The surface covered by this binder is a mostly greasy patch, built from helices and the loops beside them and edged with charged side chains. It belongs to the small subunit of 3-isopropylmalate dehydratase, an enzyme of leucine biosynthesis, here from the Terrabacteria group. The binder is a 72-residue minibinder. Every structure and every effect described below was computed, not measured.

Target sequence: MVGGTCIKFGDSINTDVIIPARYLVSIDPQELAEHAFEPLGEEVQNRLRQSKVVVAGVNFGCGSAREQAASCLVGAGIQVVIAKSFARVFFRNSINTGLLAVECPDAVEHIGDGDSVFVDATEGTVTVGSDTFHFEPYPESLRKILDAGGLIPYVTQHVVAGRR
Starting binder sequence: DDDDDDDDDDDDEENLRRLLKFARSVTRGDDGSEKAAKIAKDVFKILRQFPGFSPHDIRQIIMTAFRILAAQ

This is the structural model for those sequences.
């Protein structure tokens, strides 16, 4: 189970808004996190750093393909993104970077900005106060990949460990 | 265009075949090539357990991870 205070955005949040192209020379999630959502201003960036959950509308992560859009959120301490839908490339990059990405339109409609939101990927639930919303549960084997920090560290840990 | 991201979204066998061909191509040596293919196949099976991914999604996820690892 993951969660905490959320920060809520609208529809079609572009990867250029999430992480501007000029920072893509870095692959370090903590370095990238300093610039996550920089186009929306310092107040948004400060709230992001204090949040555990990003909530958004349709097509989150649209625009240019960049894994840094997912990894910068991991670096900022975000545990889950809950959206009405994701751009497919962002959804795929969430697996590679260890970011939990949950499609749950009913939950998004209910959640207000700043709400405490909790997600159980095993049960497939989003909880906001006394209200519970459901999504497709994550299988244990996929959760292990996410717990390793995504597919990249999972592959390194599980199949090449001890062979440098 | 006739790139790998066309028309094969639901075809398990075709996406796995393309993935294994790619995995073998990004490594050097016979041992490394077969080890990469085995890793790719094992991860493909894991990701198939999640109904939210098409076989095309799974191939793209794994290929992207291998590209990143090869680039470092």
């Amino acid at each position: 189970m993951v969660g905490g205070t959320c920060i809520k955005f609208g529809d079609s949040i572009n990867t250029d808004v999430i992480i501007p192209a000029r920072y893509l020379v870095s692959i370090d999630p903590q370095e990238l996190a300093e610039h996550a959502f920089e186009p929306l201003g310092e107040e948004v960036q400060n709230r992001l750093r204090q949040s555990k959950v990003v909530v958004a509308g349709v097509n989150f992560g649209c625009g240019s393909a960049r894994e840094q859009a997912a990894s910068c959120l991991v670096g900022a301490g975000i545990q889950v993104v809950i959206a009405k839908s994701f751009a497919r490339v962002f959804f795929r990059n969430s697996i590679n970077t260890g970011l939990l990405a949950v499609e749950c339109p009913d939950a998004v409609e209910h959640i207000g900005d700043g709400d405490s939101v909790f997600v159980d990927a095993t049960e497939g639930t989003v909880t906001v106060g006394s209200d519970t919303f459901h999504f497709e549960p994550y299988p244990e084997s996929l959760r292990k990949i996410l717990d390793a920090g995504g597919l990249i560290p999972y592959v390194t840990q599980h199949v090449v460990a001890g062979r440098r | 265009d006739d790139d790998d991201d066309d028309d094969d979204d639901d075809d398990d066998e075709e996406n796995l075949r393309r993935l294994l061909k790619f995995a073998r191509s990004v490594t050097r040596g016979d041992d490394g090539s077969e080890k990469a293919a085995k890793i790719a196949k094992d991860v493909f099976k894991i990701l198939r357990q999640f109904p939210g991914f098409s076989p095309h999604d799974i191939r793209q996820i794994i290929m992207t991870a291998f590209r990143i690892l090869a680039a470092q």

On the target, one helix offered R88, F91, R92, I95 and N96, a mix of positive charge and greasy surface. A second stretch ran from the loop at E136 to P139 into a helix with S141, L142 and I145, and beyond it lay L151, I152, V155 and V159. E67 sat at the edge.

The starting binder met this surface with its second and third helices and the loop between them. From helix 2, I39, V43, I46 and Q49 reached the target's C-terminal part. In the loop, F50 lay against F91, Y138, P139 and L142, while F53 covered F91 and I95. From helix 3, D57 formed salt bridges with R88 and R92, and I61, A65, I68 and L69 added greasy contacts. This design was the first baseline.

The first variant was Q49M+H56W+D57E+I62Q. In the baseline, Q49 rested on P139 and hydrogen-bonded to S141, D57 held R88 and R92, H56 grazed R92, and I62 made slight contact with L151. The variant ranked far lower, and the baseline stayed. The model gave no trustworthy placement for the new side chains, so there were no new contacts to read. The bulk of W56 beside R92 may have been hard to fit, but the four swaps were not separated.

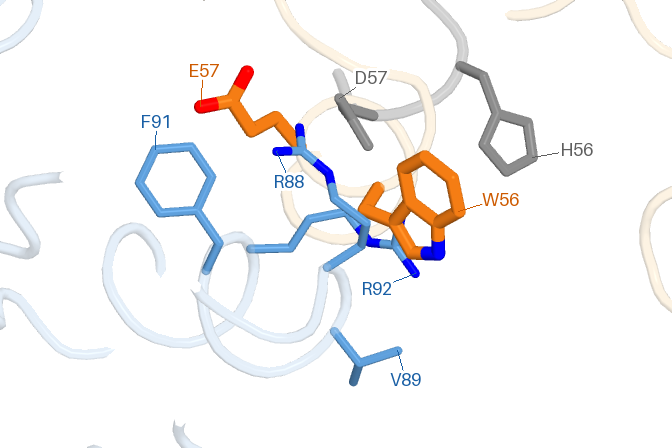
Close-up of D57E and H56W laid onto the earlier design's pose, with the old side chains gray, the new ones orange, and target residues R88, V89, F91 and R92 blue. These views use one predicted model apiece and draw its polar contacts as dashes; a bond that most other predictions lack is treated as absent in the text.

Next came F53V+I62L. F53, in the loop, covered the target's F91 and I95; I62, on helix 3, only brushed L151. The pair was predicted to destabilize the complex severely, so the baseline was kept. Again the model could not place the binder reliably. Valine is much smaller than phenylalanine, and V53 perhaps left F91 and I95 poorly covered.

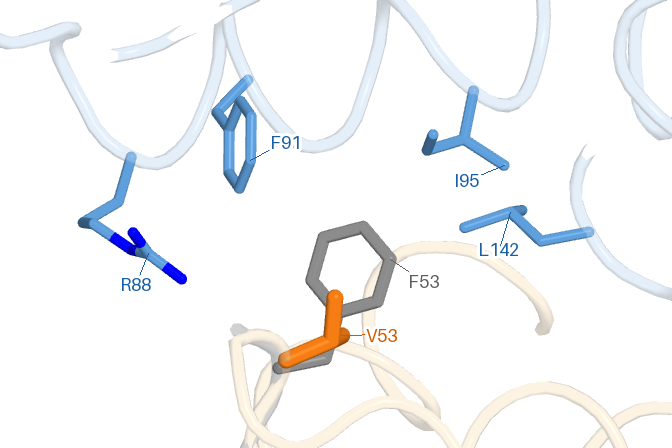
F53V laid onto the earlier design's pose, near target residues R88, F91, I95 and L142.

The variant I39F+F50H+I61A touched three contact positions. I39 lay against V155 and V159, and F50 against F91, Y138, P139 and L142. I61 rested on R92 and I95, and its backbone hydrogen-bonded to N96. By the model, this variant was far less likely to bind, and it was set aside. No dependable interface was left to compare. Histidine is more polar than phenylalanine, and alanine is smaller than isoleucine, so a loss of greasy contact is a plausible cause.

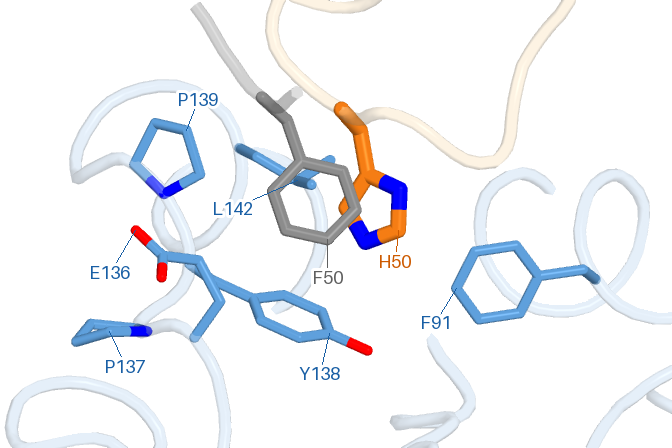
F50H beside target residues F91, E136, P137, Y138, P139 and L142.

In K35T+L47V+Q49N+F50L, K35 had marginal contact with V159, and L47 had the same with I95, L142 and I145. Q49 and F50 held the P139 region described above, with Q49 also bonded to S141. The modelled interaction became much weaker, and the baseline did not change. The prediction offered no firm pose. All four swaps shortened or trimmed a side chain, which may have left the interface underfilled.

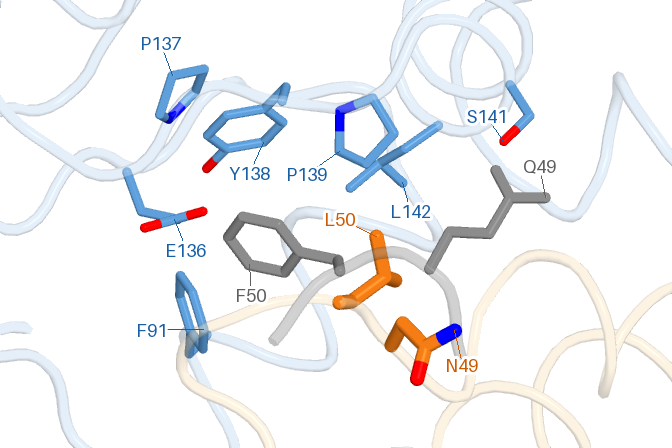
F50L and Q49N laid onto the earlier design's pose, with target residues F91, E136, P137, Y138, P139, S141 and L142.

F53Y+I61L kept both positions large. F53 touched F91 and I95; I61 touched R92 and I95, with its backbone bonded to N96. The variant was predicted to be strongly deleterious and was not carried forward. Its placement could not be trusted either. Tyrosine brings a polar hydroxyl to a largely greasy spot, which may have counted against it, though I61L could equally have been responsible.

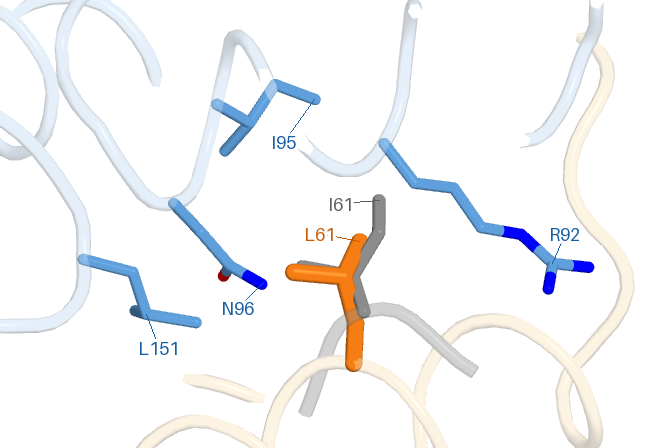
I61L beside target residues R92, I95, N96 and L151.

The variant Q49R+Q60W paired a helix 2 position with one on helix 3. Q49 contacted P139 and S141, and Q60 lay along R92. It ranked far below the baseline, which therefore stood. The model did not settle on a usable arrangement. Tryptophan is far bulkier than glutamine and may have crowded the surface near R92, but the effect of Q49R cannot be told apart from it.

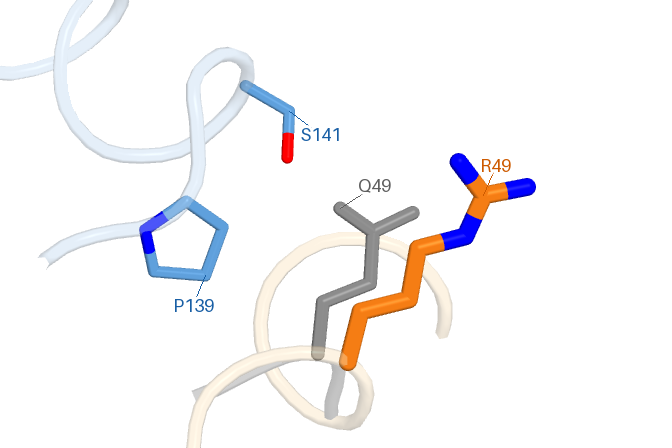
Q49R laid onto the earlier design's pose, near target residues P139 and S141.

Q49E+L69V revisited position 49 and altered L69, which sat on helix 3 against I152 and V155. This variant was predicted to stabilize the complex, and it became the new baseline. E49 kept the contact with P139 and the hydrogen bond to S141, while V69 touched I152, V155 and T156. Elsewhere F66 gained V159, I39 lost V155, and the backbone of G52 lost a hydrogen bond to R88. Valine is smaller but still greasy, which suits I152 and V155; beyond that, the contacts do not explain the gain or divide it between the swaps.

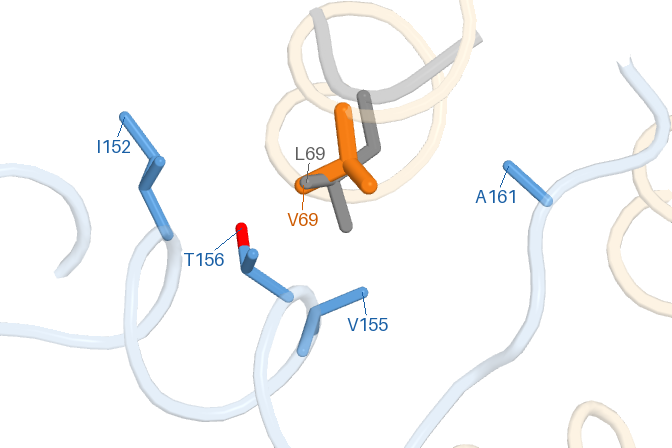
L69V beside target residues I152, V155, T156 and A161.

Against this new baseline, E49K+G52Q reversed the charge at 49 and gave the loop glycine a side chain. E49 contacted P139 and S141; G52 made only slight contact with F91. The variant was predicted to be neutral, ranking about level, so the baseline was retained. K49 still touched P139 but lost the hydrogen bond to S141. Q52 settled against F91 and E136, and its backbone bonded to R88, while F50 lost F91. These gains and losses may simply have balanced.

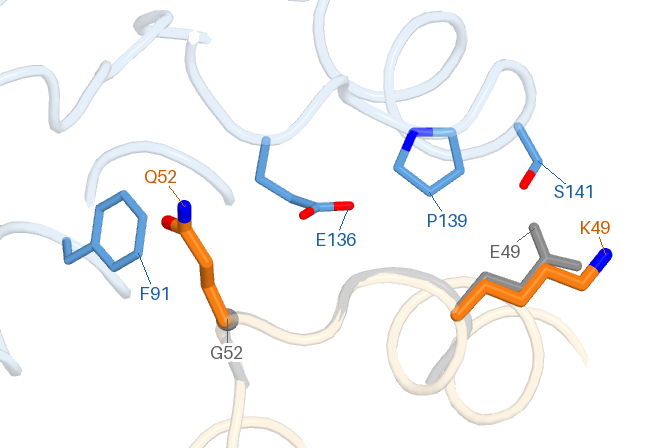
E49K and G52Q beside target residues F91, E136, P139 and S141.

L47F+D57N enlarged a greasy residue and removed a charge. L47 lay against L142, and D57 made salt bridges with R88 and R92. The modelled interaction got weaker, and the baseline held. F47 reached I95 as well as L142, but F50 lost F91. N57 kept hydrogen bonds to both arginines without the salt bridges. Asparagine is neutral, so the lost attraction to two positive residues is a likely contributor.

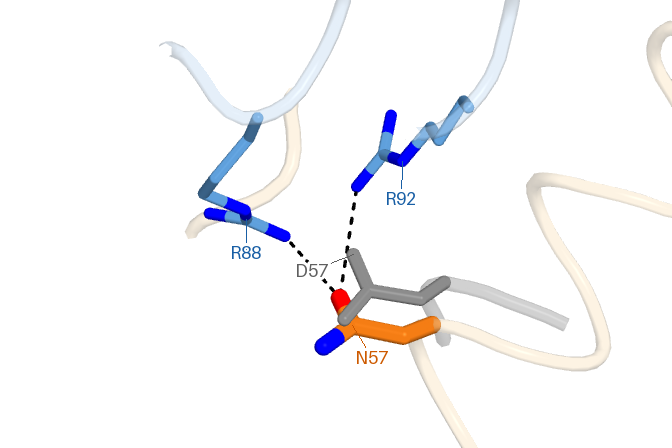
D57N beside target residues R88 and R92.

The variant A36F+I46Y+E49Y+V69Y introduced four aromatic side chains. A36 scarcely met V159, I46 lay on S141, L142 and I145, E49 held P139 and S141, and V69 touched I152, V155 and T156. It was predicted to be severely destabilizing and was dropped. The model lost any clear placement of the binder. Every new side chain was larger than the one it replaced, so crowding is a reasonable suspicion.

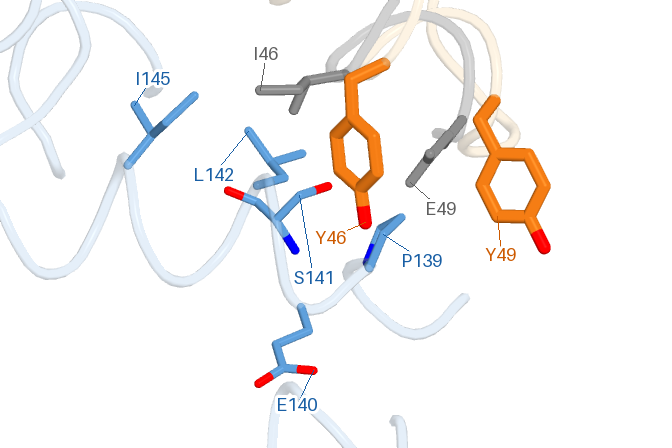
I46Y and E49Y laid onto the earlier design's pose, with target residues P139, E140, S141, L142 and I145.

K35N+L47T+F50Y+I61D made four positions more polar or changed their charge. K35 grazed H158, L47 lay on L142, F50 covered F91, Y138, P139 and L142, and I61 held R92, I95 and N96. This variant ranked far lower, leaving the baseline in place, although here the model did give a pose. D61 gained a salt bridge with R92 and a hydrogen bond to N96, but lost I95. Y50 lost Y138, T47 had only slight contact with L142, and N35 touched H158 and G162 lightly. I46 lost I145, E49 lost both its contacts, and F53 gained R92. The new charge pairing probably did not make up for the lost greasy contact.

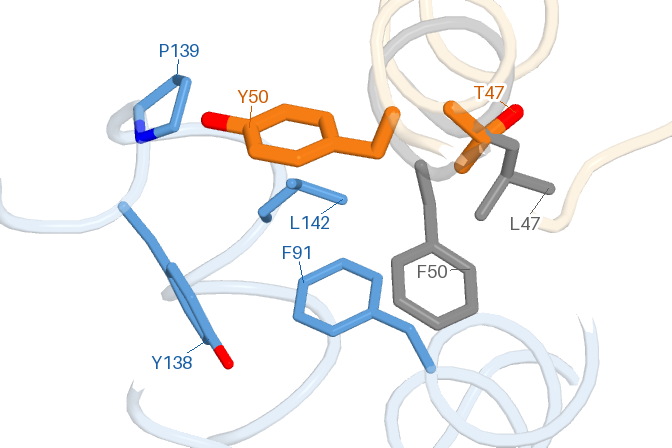
F50Y and L47T, with the old binder laid onto the new pose, near target residues F91, Y138, P139 and L142.

In V26I+F66V+V69D, V26 sat on helix 1 without steady target contact. F66 lay against V155 and V159, and V69 against I152, V155 and T156. By the model, the variant was much less likely to bind, and the baseline remained. No credible pose emerged. Aspartate places a negative charge where the neighbors are mainly greasy, a probable handicap, though F66V also removed bulk nearby.

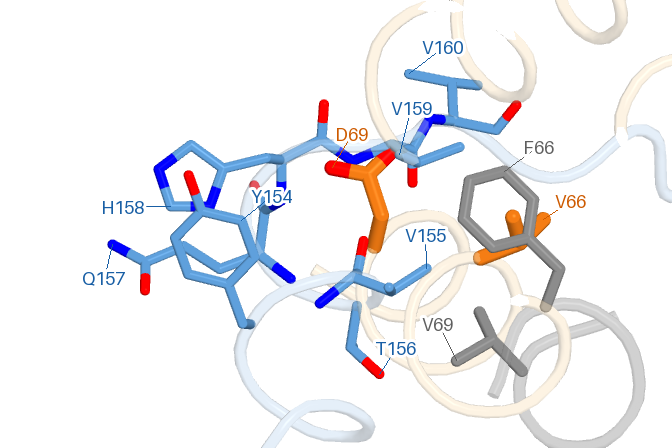
V69D and F66V laid onto the earlier design's pose, with target residues Y154, V155, T156, Q157, H158, V159 and V160.

A36H+I61S+I62F came next. A36 had minimal contact with V159, I61 covered R92 and I95 with its backbone bonded to N96, and I62 lay on L151. The variant was predicted to be deleterious, plainly but not drastically, and was not adopted. H36 now rested on V159, and S61 kept its backbone bond to N96 but lost R92 and I95. F62 only skimmed L151, and E49 lost P139. L47 gained I145, F50 gained I95, and the backbone of G52 bonded to R88. Serine is small and polar, so it could not replace isoleucine's greasy contact.

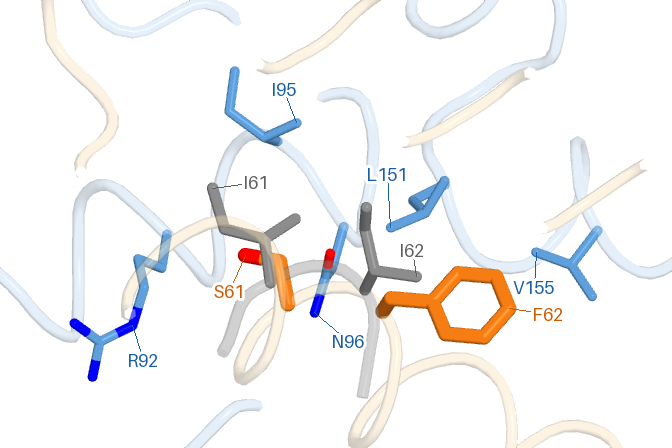
I61S and I62F beside target residues R92, I95, N96, L151 and V155.

A23V+S25R+D42E+P51K mostly changed residues away from the target: A23, S25 and D42 had no steady contact with it. P51, in the loop, lay against E136. The modelled interaction got stronger, and this variant became the baseline. The first three positions still made no steady contact, and K51 stayed against E136. F50 also gained E136, F53 gained L142, and the backbone of G52 bonded to R88, while F66 lost V159 and I68 lost E67. Lysine's positive charge suits the negative E136, but the contacts cannot show how much the other swaps contributed.

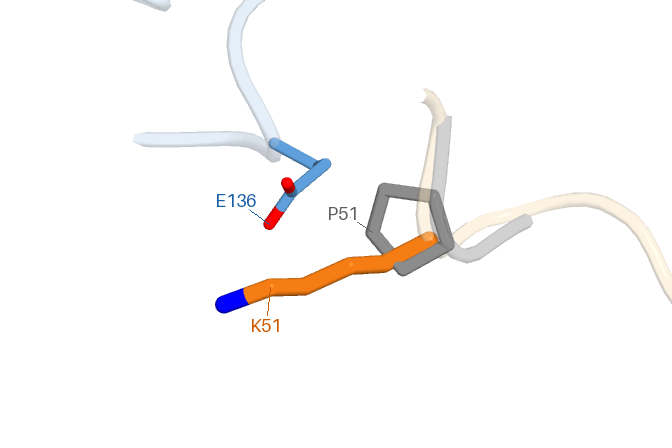
P51K beside target residue E136.

The variant I46M+K51S+F53Q+D57R was built on that design. I46 lay on S141, L142 and I145, K51 on E136, and F53 on F91, I95 and L142, while D57 paired with R88 and R92. It was predicted to be profoundly deleterious, so the baseline was unchanged. The binder's position could not be modelled with confidence. R57 would put a positive charge near two others, and repulsion is a likely part of the problem.

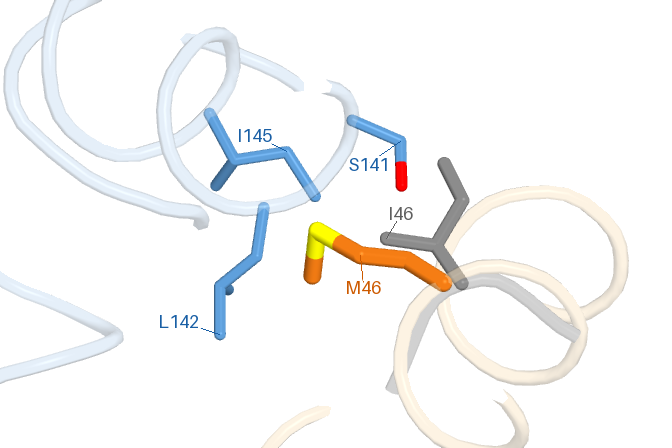
I46M laid onto the earlier design's pose, near target residues S141, L142 and I145.

S33R+I39L+F53L joined a swap outside the interface to two within it. S33 had no steady target contact, I39 touched H158 and V159, and F53 covered F91, I95 and L142. The variant ranked higher and replaced the baseline. R33 still made no steady contact. L39 now met Y154, V155 and H158, and L53 kept F91 and I95 but lost L142. F50 gained I95 and lost E136, I62 gained L151, and D57 kept its salt bridges but lost its packing against R92. Leucine stays greasy at both contact positions, which may be why they tolerated it; which swap brought the gain is unresolved.

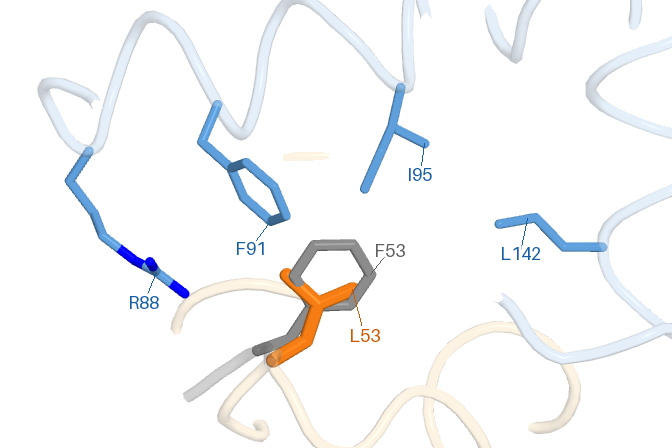
F53L beside target residues R88, F91, I95 and L142.

That variant was the best design overall, and it ranked far above the starting one. It carried A23V, S25R, S33R, I39L, D42E, Q49E, P51K, F53L and L69V.

Final binder sequence: DDDDDDDDDDDDEENLRRLLKFVRRVTRGDDGREKAAKLAKEVFKILREFKGLSPHDIRQIIMTAFRIVAAQ

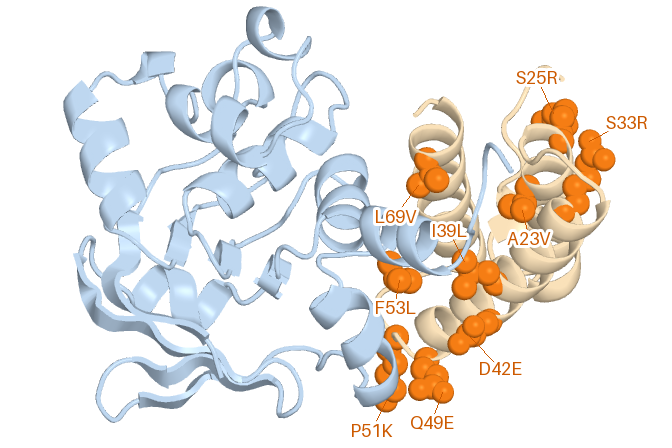
The whole final complex, with the target pale blue, the binder pale orange, and the side chains that differ from the start shown as orange spheres.

What this target wants from a binder, as far as the predictions go, is a greasy core with matched charges at its edge. The predictions favor F50 in the loop, spread over F91, I95, Y138, P139 and L142; H, L and Y there all appeared in variants that ranked far lower. At 53 they favor a large, purely greasy side chain, F or L, over V, Y or Q. At 61 they favor isoleucine against R92 and I95: A, L, S and D all came in losing combinations, even when D61 paired with R92. I46 is likewise best kept, since Y and M fared badly in company. Position 39 accepted I or L, and position 69 accepted L or V, while the losing variants there carried F39, Y69 or D69.

For charge, the predictions favor D57 facing R88 and R92. N, E and R were all in losing variants, with lost or reversed charge the clearest concern. K51 opposite E136 looks favorable, though it arrived with three other swaps. Position 49 is looser: Q and E both worked beside P139 and S141, and K was neutral alongside G52Q. What to avoid, then, is polar or charged groups in the greasy core, positive charge facing the arginines, and several bulky swaps at once. Because nearly every swap came with others, these remain leanings, best tested one position at a time.